A lone tryptophan sits on a helix of the target, a HigA family addiction module antidote protein from Alphaproteobacteria, and a nanobody covers the site around it. All structures and effects on binding described here are computed predictions, not measurements.

Target sequence: MREHVLPGLNLSVSQAARDLVVTRQTLHRILAGNAAITTEMALRLEKFCGVSSQFWLDRQHQYELQRTKSDLASVLSRIPSRQLVDTVVRKMGASDAE

Starting nanobody: QLQLVESGGGLVQAGGSMRLSCAASGSISNDIVGWHRQAPGKQRELVAAIIGRVTIYDDSVKGRFTISRDNTKNTVYLQMNSLKVEDTAVYYCARLLPVGGRLKNYWGQGTQVTVSS

Backbone model:
């Protein structure tokens, strides 16, 4: 099944801003890439137009993770990767002692 | 890498009509897509956008322009009717994606629309 944007939901920026309860300037800045997308705004957009708030937030988290990974590269290189120890065998032995 | 290629621009008389197309090299079905324009000496400004189930138009073009998307062809259209000289600009297709906590526009190369009186 194809999903379509229905032509009957055609709004001016002025009406969309009123519906979203933001200023026209804020909506223009969002669409121009000059404003941050907060969790509040993501929820407003989800209600308004159906674009999932998770879509916005997942991509923001992916971006922040990659940036943080780059910033922490030297710290991360000093952290060892520890393997699991055979703790399950010890626990099973202890719990079976009855 | 997804690319956007605009076509359909040219010269048209005031009062006339023109349809712009924007072909994407991959799927745009889940994208926020739109058209912007830049007149000589001015900043690039929003013309129209598809955001989920809603379309949004700049107040100056509402009722004259219609944006649409065909997901099977990965193409965005802008039907422009009742054209005015002030609609003269380079028109850019855009994808808007969340990057770094804001929407970032990814642009095509643009297509010139010139409206003569």
């Amino acid at each position: 099944m194809r999903e379509h944007v229905l032509p009957g939901l055609n709004l001016s920026v002025s009406q969309a801003a009123r519906d979203l309860v933001v200023t026209r300037q804020t909506l223009h800045r969002i669409l121009a890439g000059n404003a941050a997308i907060t969790t509040e705004m993501a929820l407003r957009l989800e209600k308004f137009c159906g674009v999932s708030s998770q879509f916005w937030l997942d991509r923001q988290h992916q971006y922040e993770l990659q940036r943080t990974k780059s910033d922490l590269a030297s710290v991360l290189s000093r952290i060892p990767s520890r393997q699991l120890v055979d703790t399950v065998v010890r626990k099973m032995g202890a719990s079976d002692a009855e | 890498q997804l690319q956007l290629v605009e076509s359909g621009g040219g010269l048209v008389q005031a009062g006339g009509s023109m349809r712009l197309s924007c072909a994407a090299s991959g799927s745009i079905s889940n994208d926020i897509v739109g058209w912007h324009r830049q007149a000589p000496g001015k900043q690039r400004e929003l013309v129209a956008a598809i955001i989920g189930r809603v379309t949004i138009y700049d107040d100056s073009v509402k009722g004259r322009f219609t944006i649409s998307r065909d997901n099977t062809k990965n193409t965005v259209y802008l039907q422009m009717n009742s054209l005015k000289v002030e609609d003269t600009a380079v028109y850019y297709c855009a994808r808007l994606l969340p990057v770094g906590g804001r929407l970032k526009n990814y642009w095509g190369q643009g297509t010139q629309v010139t409206v003569s009186s």

Numbering runs sequentially along each chain, without an antibody scheme. The nanobody's CDR2 pairs with the target backbone from Leu9 to Val13, while CDR3 lies across target Ile37, Trp56 and Tyr63. Each nanobody mutant is made from, and compared with, the best design so far, called the template.

We begin with Arg53Leu and Gly100Ile. Arg53 in CDR2 hydrogen-bonds to the backbone of target Lys47 and Cys49; Gly100 in CDR3 grazes target Tyr63. The pair is predicted to diminish binding. Ile100 meets target Tyr63, Glu64 and Arg67, but Leu53 loses both bonds, and binder Gly101 releases target Ile37. Either mutation could be responsible.

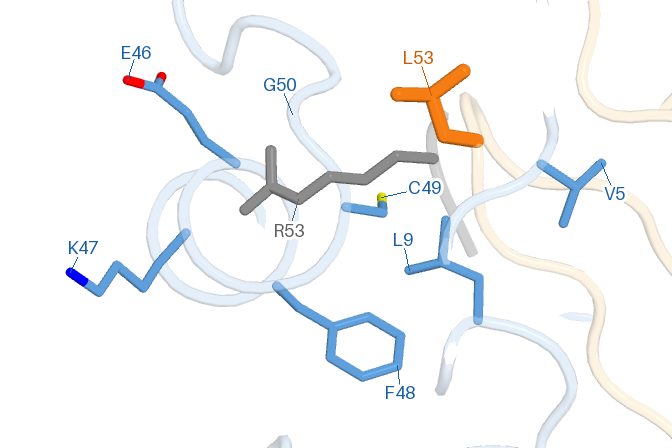
Arg53Leu near target Lys47 and Cys49, with the old side chain gray, the new one orange and target residues blue. Each close-up shows one of several predicted models, with close polar atoms joined by dashes; the text goes by what most predictions agree on, which may be fewer bonds.

Next come Gly52Asp and Thr55Leu. Gly52 skims target Cys49 and Val51, and Thr55 hydrogen-bonds to target Asn10. Predicted binding hardly moves, so the template stays. Both new side chains rest against those same partners, perhaps offsetting contacts lost by binder Arg53.

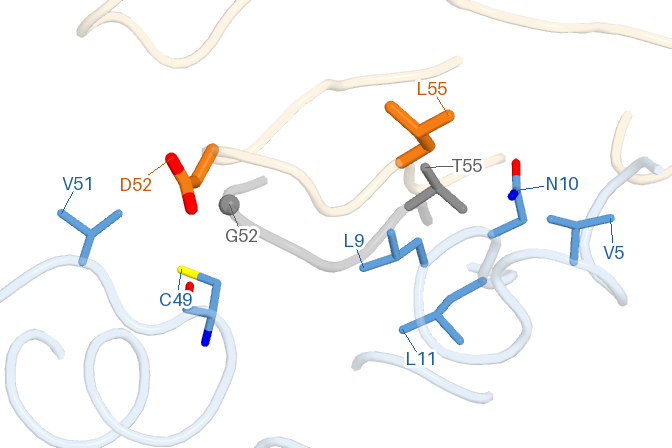
Thr55Leu and Gly52Asp with target Asn10, Cys49 and Val51.

Ile51Ser and Tyr57Thr shrink CDR2 residues that touch target Cys49 and Asn10, respectively. This is predicted to be tolerated, without gain. Ser51 still reaches Cys49, and Thr57 keeps its backbone bonds to target Leu11 and Val13, which may matter more than the ring.

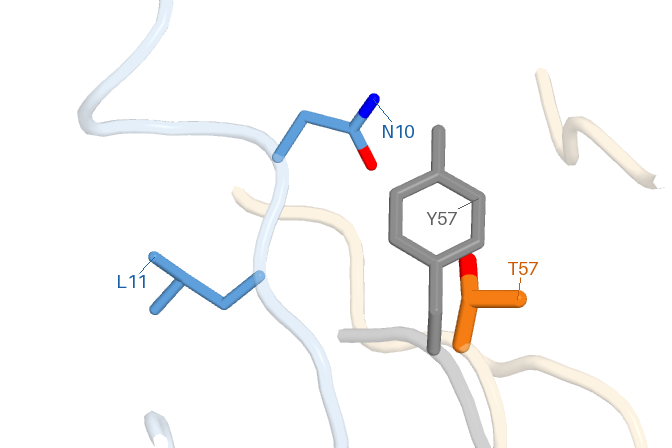
Tyr57Thr beside target Asn10 and Leu11.

Val54Phe enlarges a residue nestled against target Leu11, Phe48 and Cys49, while Tyr57Phe removes a hydroxyl from the ring beside target Asn10. The combination is predicted to be damaging. No reliable bound arrangement emerges, so crowding at position 54 is only a guess.

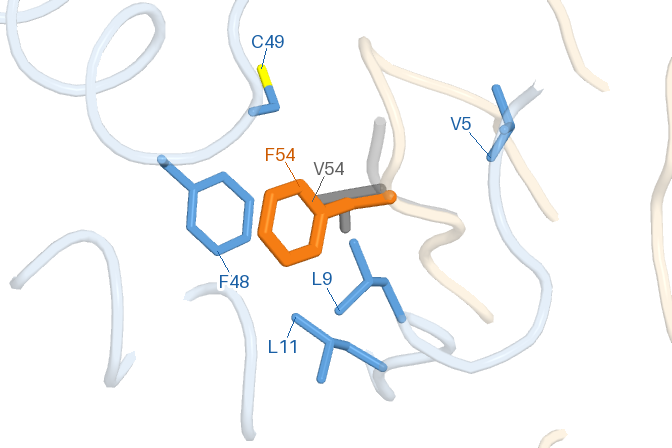
Val54Phe, overlaid on the template's pose, among target Leu11, Phe48 and Cys49.

Consider Ile56Met with Asp58His. Ile56 sits against target Val13 and Ala16; Asp58 brushes target Val13 and His28. These mutations are predicted to diminish binding. Met56 trades Val13 for target Leu31, and binder Asp59 loses hydrogen bonds to target Val13 and Ser14, suggesting that this end of the pairing loosens.

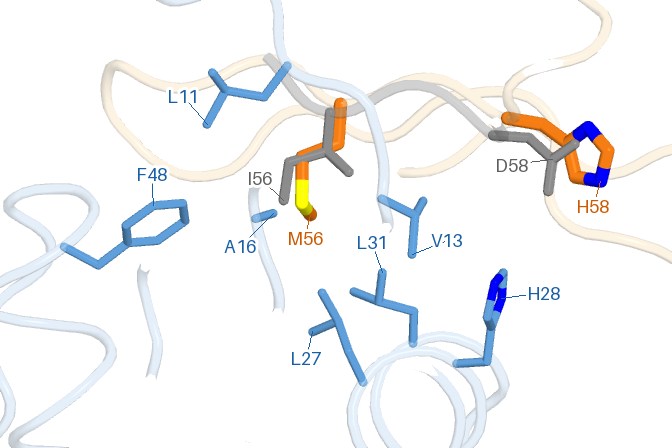
Ile56Met and Asp58His with target Val13, Ala16, His28 and Leu31.

Arg102Phe alters a CDR3 residue that skirts the target loop from Gly33 to Ile37. The predicted effect is neutral, and the starting design remains the template. The ring settles on target Ala36, apparently too small a contact to matter.

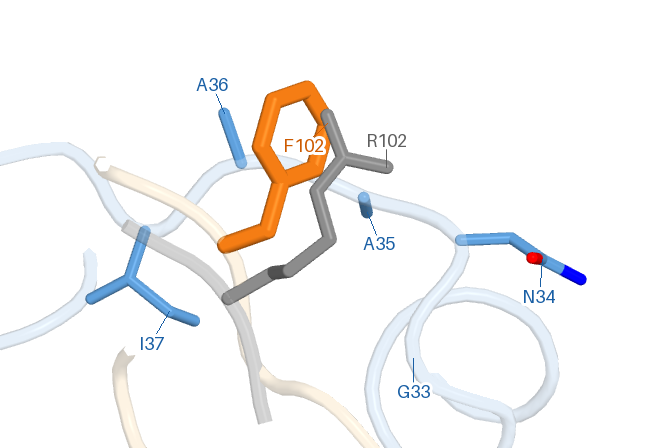
Arg102Phe along target Gly33 to Ile37.

Now take Thr55Met with Leu103Trp. Thr55 bonds to target Asn10, and Leu103 leans on target Ile37 and Trp56. This mutant is predicted to boost binding and becomes the template. Met55 keeps the backbone pairing and lies against target Leu9 and Asn10; Trp103 adds target Ile30 and a backbone bond to target Ala35. Larger side chains plausibly bury more nonpolar surface, though neither earns the credit alone.

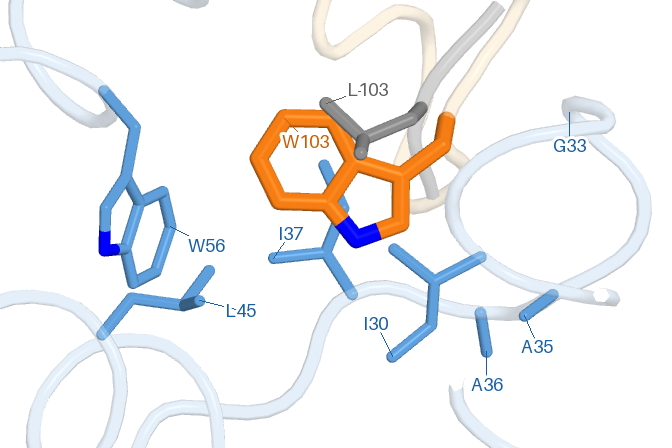
Leu103Trp among target Ile30, Ile37 and Trp56, with the earlier binder overlaid on the mutant's pose.

Lys104Arg changes a CDR3 residue that scarcely reaches target Gly33. It is predicted to make no real difference and is left behind. Arginine offers the same charge and the same faint contact.

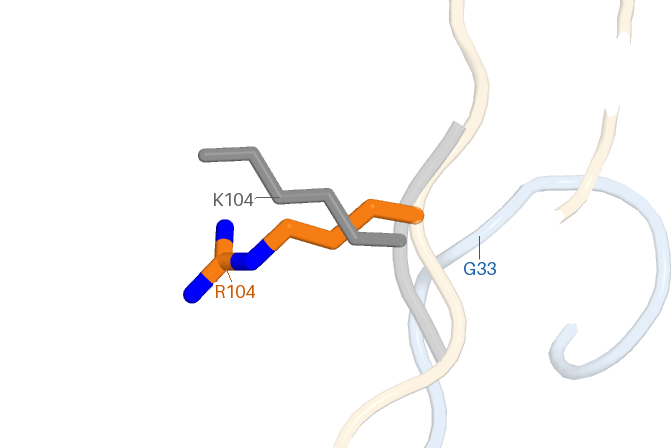
Lys104Arg near target Gly33.

Ile51Val is next combined with Arg102Phe. Ile51 touches target Leu31 and Cys49; Arg102 now bonds to the backbone of target Asn34 but sits near target Arg29. The pair is predicted to be advantageous, and both are carried forward. Binder Val51 meets target Cys49 and Trp56, while Phe102 covers target Ala35 and Ala36. Relief of charge repulsion may help, but Arg102Phe alone is neutral on the starting design, so the valine or the new background probably contributes.

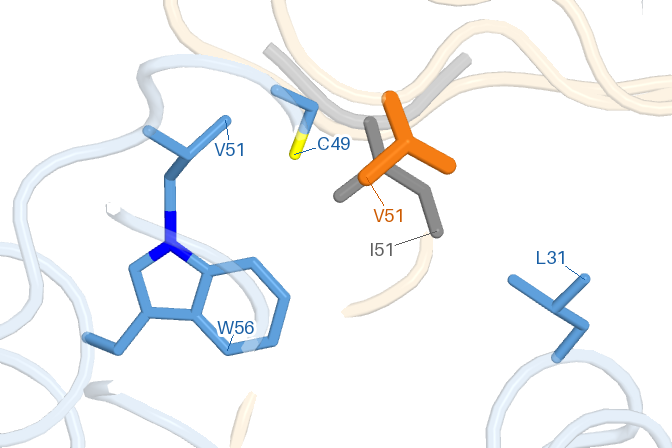
Ile51Val with target Leu31, Cys49 and Trp56.

Lys104Arg returns on this template, where the lysine still only brushes target Gly33. Again predicted binding is unchanged. The arginine remains peripheral and is not kept.

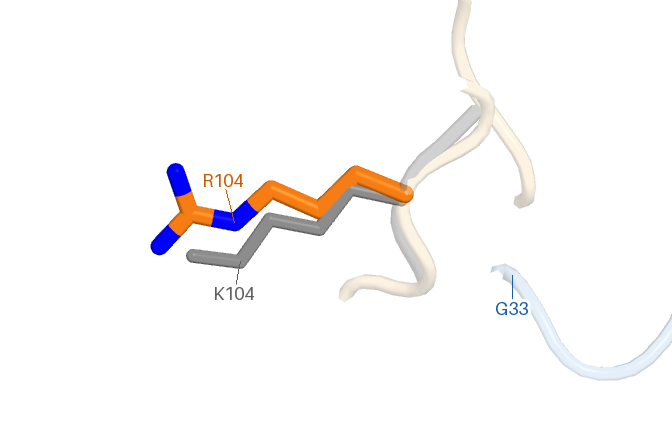
Lys104Arg beside target Gly33.

Met55Gly and Trp103Leu trim side chains that cover target Leu9 and Asn10, and target Ile30, Ile37 and Trp56, respectively. Together they are predicted to be damaging. Both positions keep their backbone bonds, but Gly55 packs against nothing and Leu103 misses Trp56, so side-chain burial seems to count.

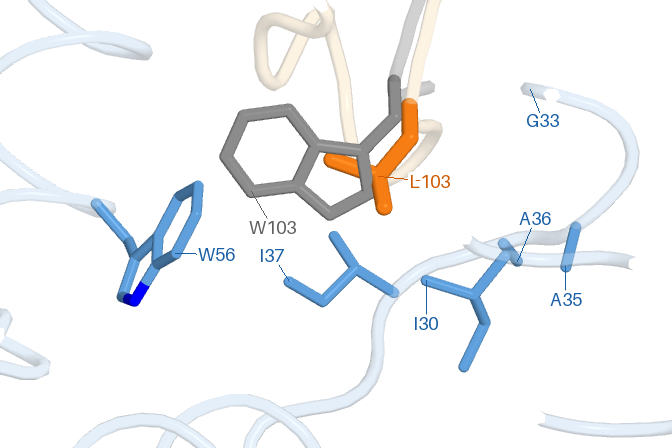
Trp103Leu among target Ile30, Ile37 and Trp56.

In the mutant carrying Val51Leu and Pro98Val, the outgoing valine touches target Cys49 and Trp56, and the CDR3 proline touches target Ile37, Arg59 and Gln60. The exchange is predicted to be tolerated but is not adopted. Leu51 swaps Trp56 for target Leu31, and Val98 swaps Arg59 for Trp56, apparently an even trade.

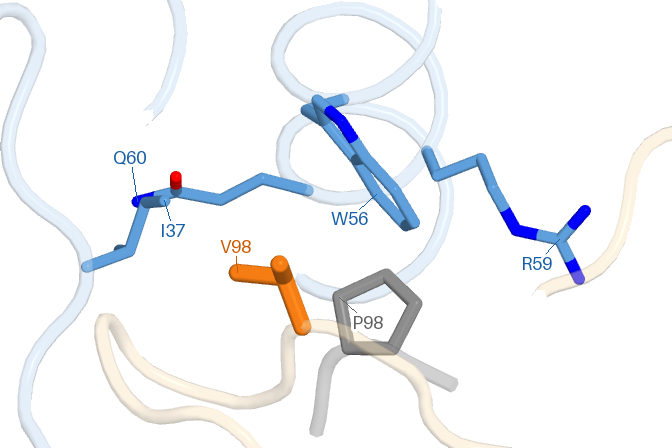
Pro98Val with target Ile37, Trp56, Arg59 and Gln60.

Arg53His replaces the arginine that bonds to the backbone of target Lys47 and Cys49. Predicted binding holds steady, as does the template. His53 only grazes target Leu9 and Cys49, so those bonds look dispensable.

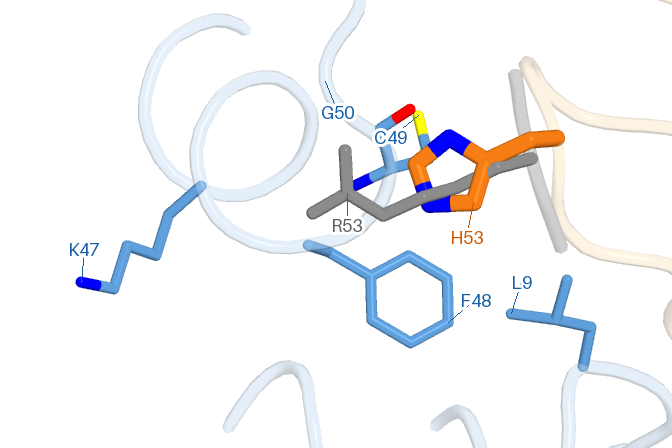
Arg53His near target Leu9, Lys47 and Cys49.

Val99Phe enlarges a CDR3 residue resting on target Tyr63. This single mutation is predicted to boost binding and joins the template. Phe99 stays on Tyr63, the backbone of binder Gly100 gains a hydrogen bond to it, and binder Trp103 adds target Ala36 and Arg59. Contact between the aromatic rings probably seats the loop more snugly.

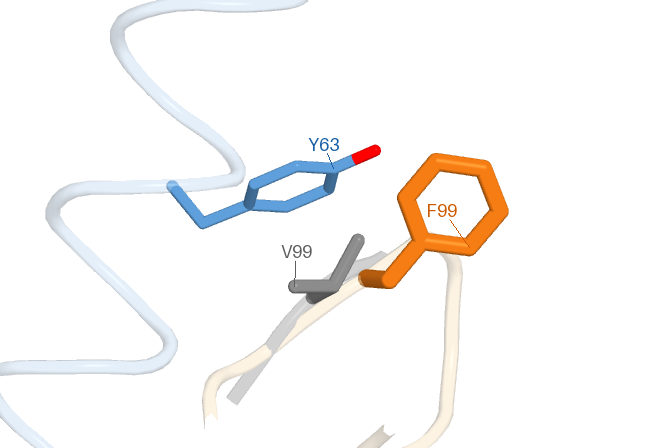
Val99Phe against target Tyr63.

Gly52Leu adds a side chain where glycine skims target Cys49 and Val51. It is predicted to diminish binding. Leu52 meets target Gly50 and Val51, but binder Arg53 leaves Cys49 and binder Val54 leaves target Leu11. Since aspartate is tolerated here alongside Thr55Leu, glycine seems inessential; leucine in particular may displace the loop.

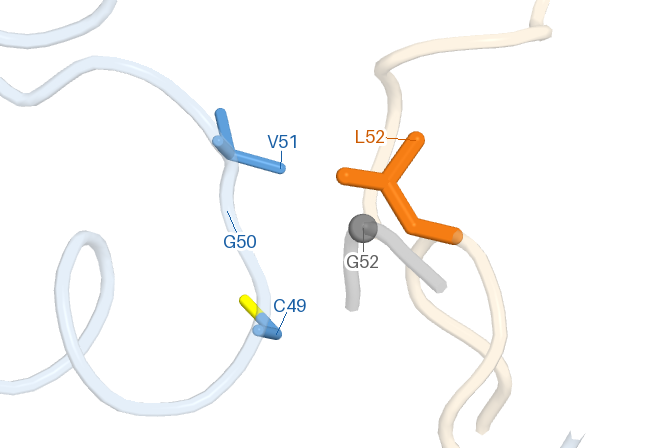
Gly52Leu beside target Cys49, Gly50 and Val51.

Phe102Arg comes with Trp103Phe. Phe102 touches target Ala35, while Trp103 spans target Ala36, Ile37, Trp56 and Arg59 and hydrogen-bonds to target Gln60. The mutant is predicted to be on a par with the template, which stays. Arg102 bonds to the backbone of target Asn34, and Phe103 reaches target Ile30 and Leu45, nonpolar contacts that may compensate for losing Gln60.

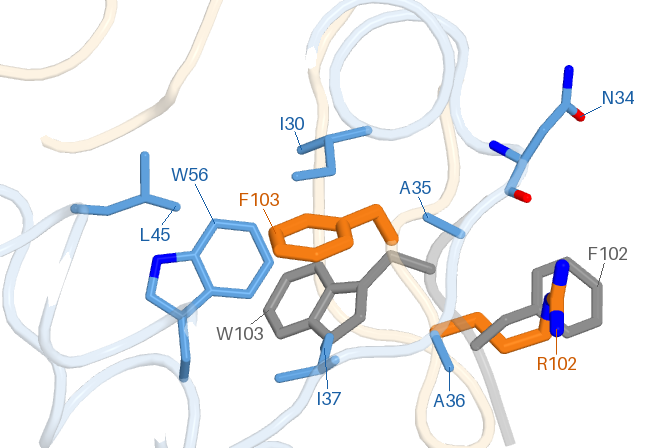
Trp103Phe and Phe102Arg with target Ile30, Asn34, Leu45 and Trp56.

Ile56Tyr and Trp103Tyr place phenol rings at two sites. Ile56 now nestles among target Val13, Ala16, Leu31 and Phe48, and Trp103 lies between target Ile37 and Trp56. This pair is predicted to be severely damaging. The nanobody shifts, Tyr56 turns toward target Arg24 and His28, and Tyr103 loses the backbone bond to target Ala35. Tyrosine may be too bulky at 56, too polar at 103, or both.

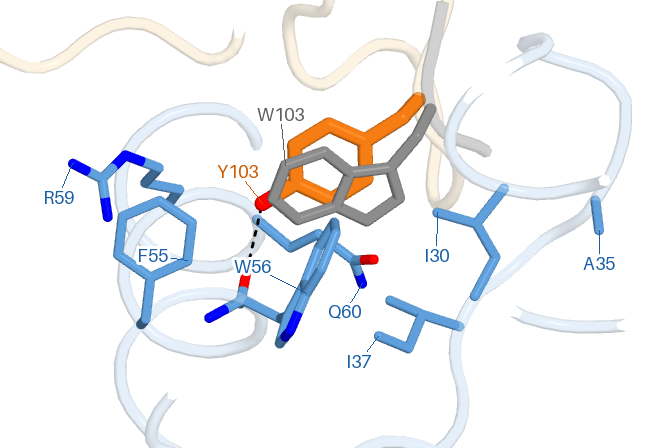
Trp103Tyr among target Ala35, Ile37, Trp56 and Gln60.

The best design overall carries Ile51Val, Thr55Met, Val99Phe, Arg102Phe and Leu103Trp, and is predicted to bind far better than the start.

Final nanobody: QLQLVESGGGLVQAGGSMRLSCAASGSISNDIVGWHRQAPGKQRELVAAIVGRVMIYDDSVKGRFTISRDNTKNTVYLQMNSLKVEDTAVYYCARLLPFGGFWKNYWGQGTQVTVSS

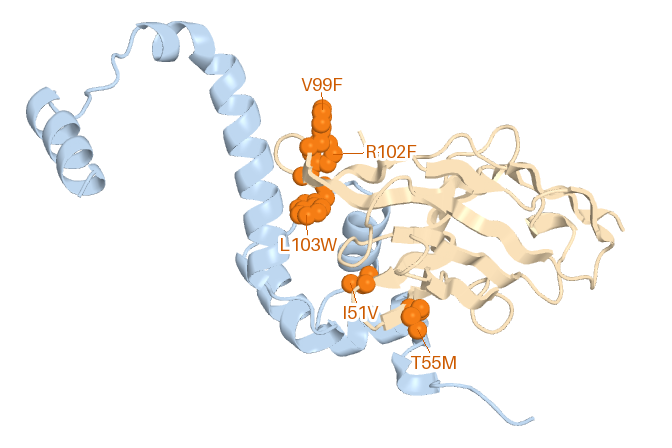
The whole final complex, with the target pale blue, the binder pale orange and side chains that differ from the start as orange spheres.

What does this target want? The predictions favor a CDR2 whose positions 55 and 57 pair with the target backbone, with methionine at 55 and compact, branched valine and isoleucine at 54 and 56. Just beyond, binder Asp59 supplies polar bonds to target Ser14 and Arg24. In CDR3 they favor aromatic side chains: phenylalanine at 99 against target Tyr63, the one gain traced to a single mutation, and tryptophan or perhaps phenylalanine at 103 against target Ile37 and Trp56.

Binder positions 51, 53, 98, 102 and 104 accept some variety. The predictions argue against leucine at 52 and, with the caution due to paired mutations, against phenylalanine at 54, glycine at 55, methionine or tyrosine at 56, isoleucine at 100, and leucine or tyrosine at 103.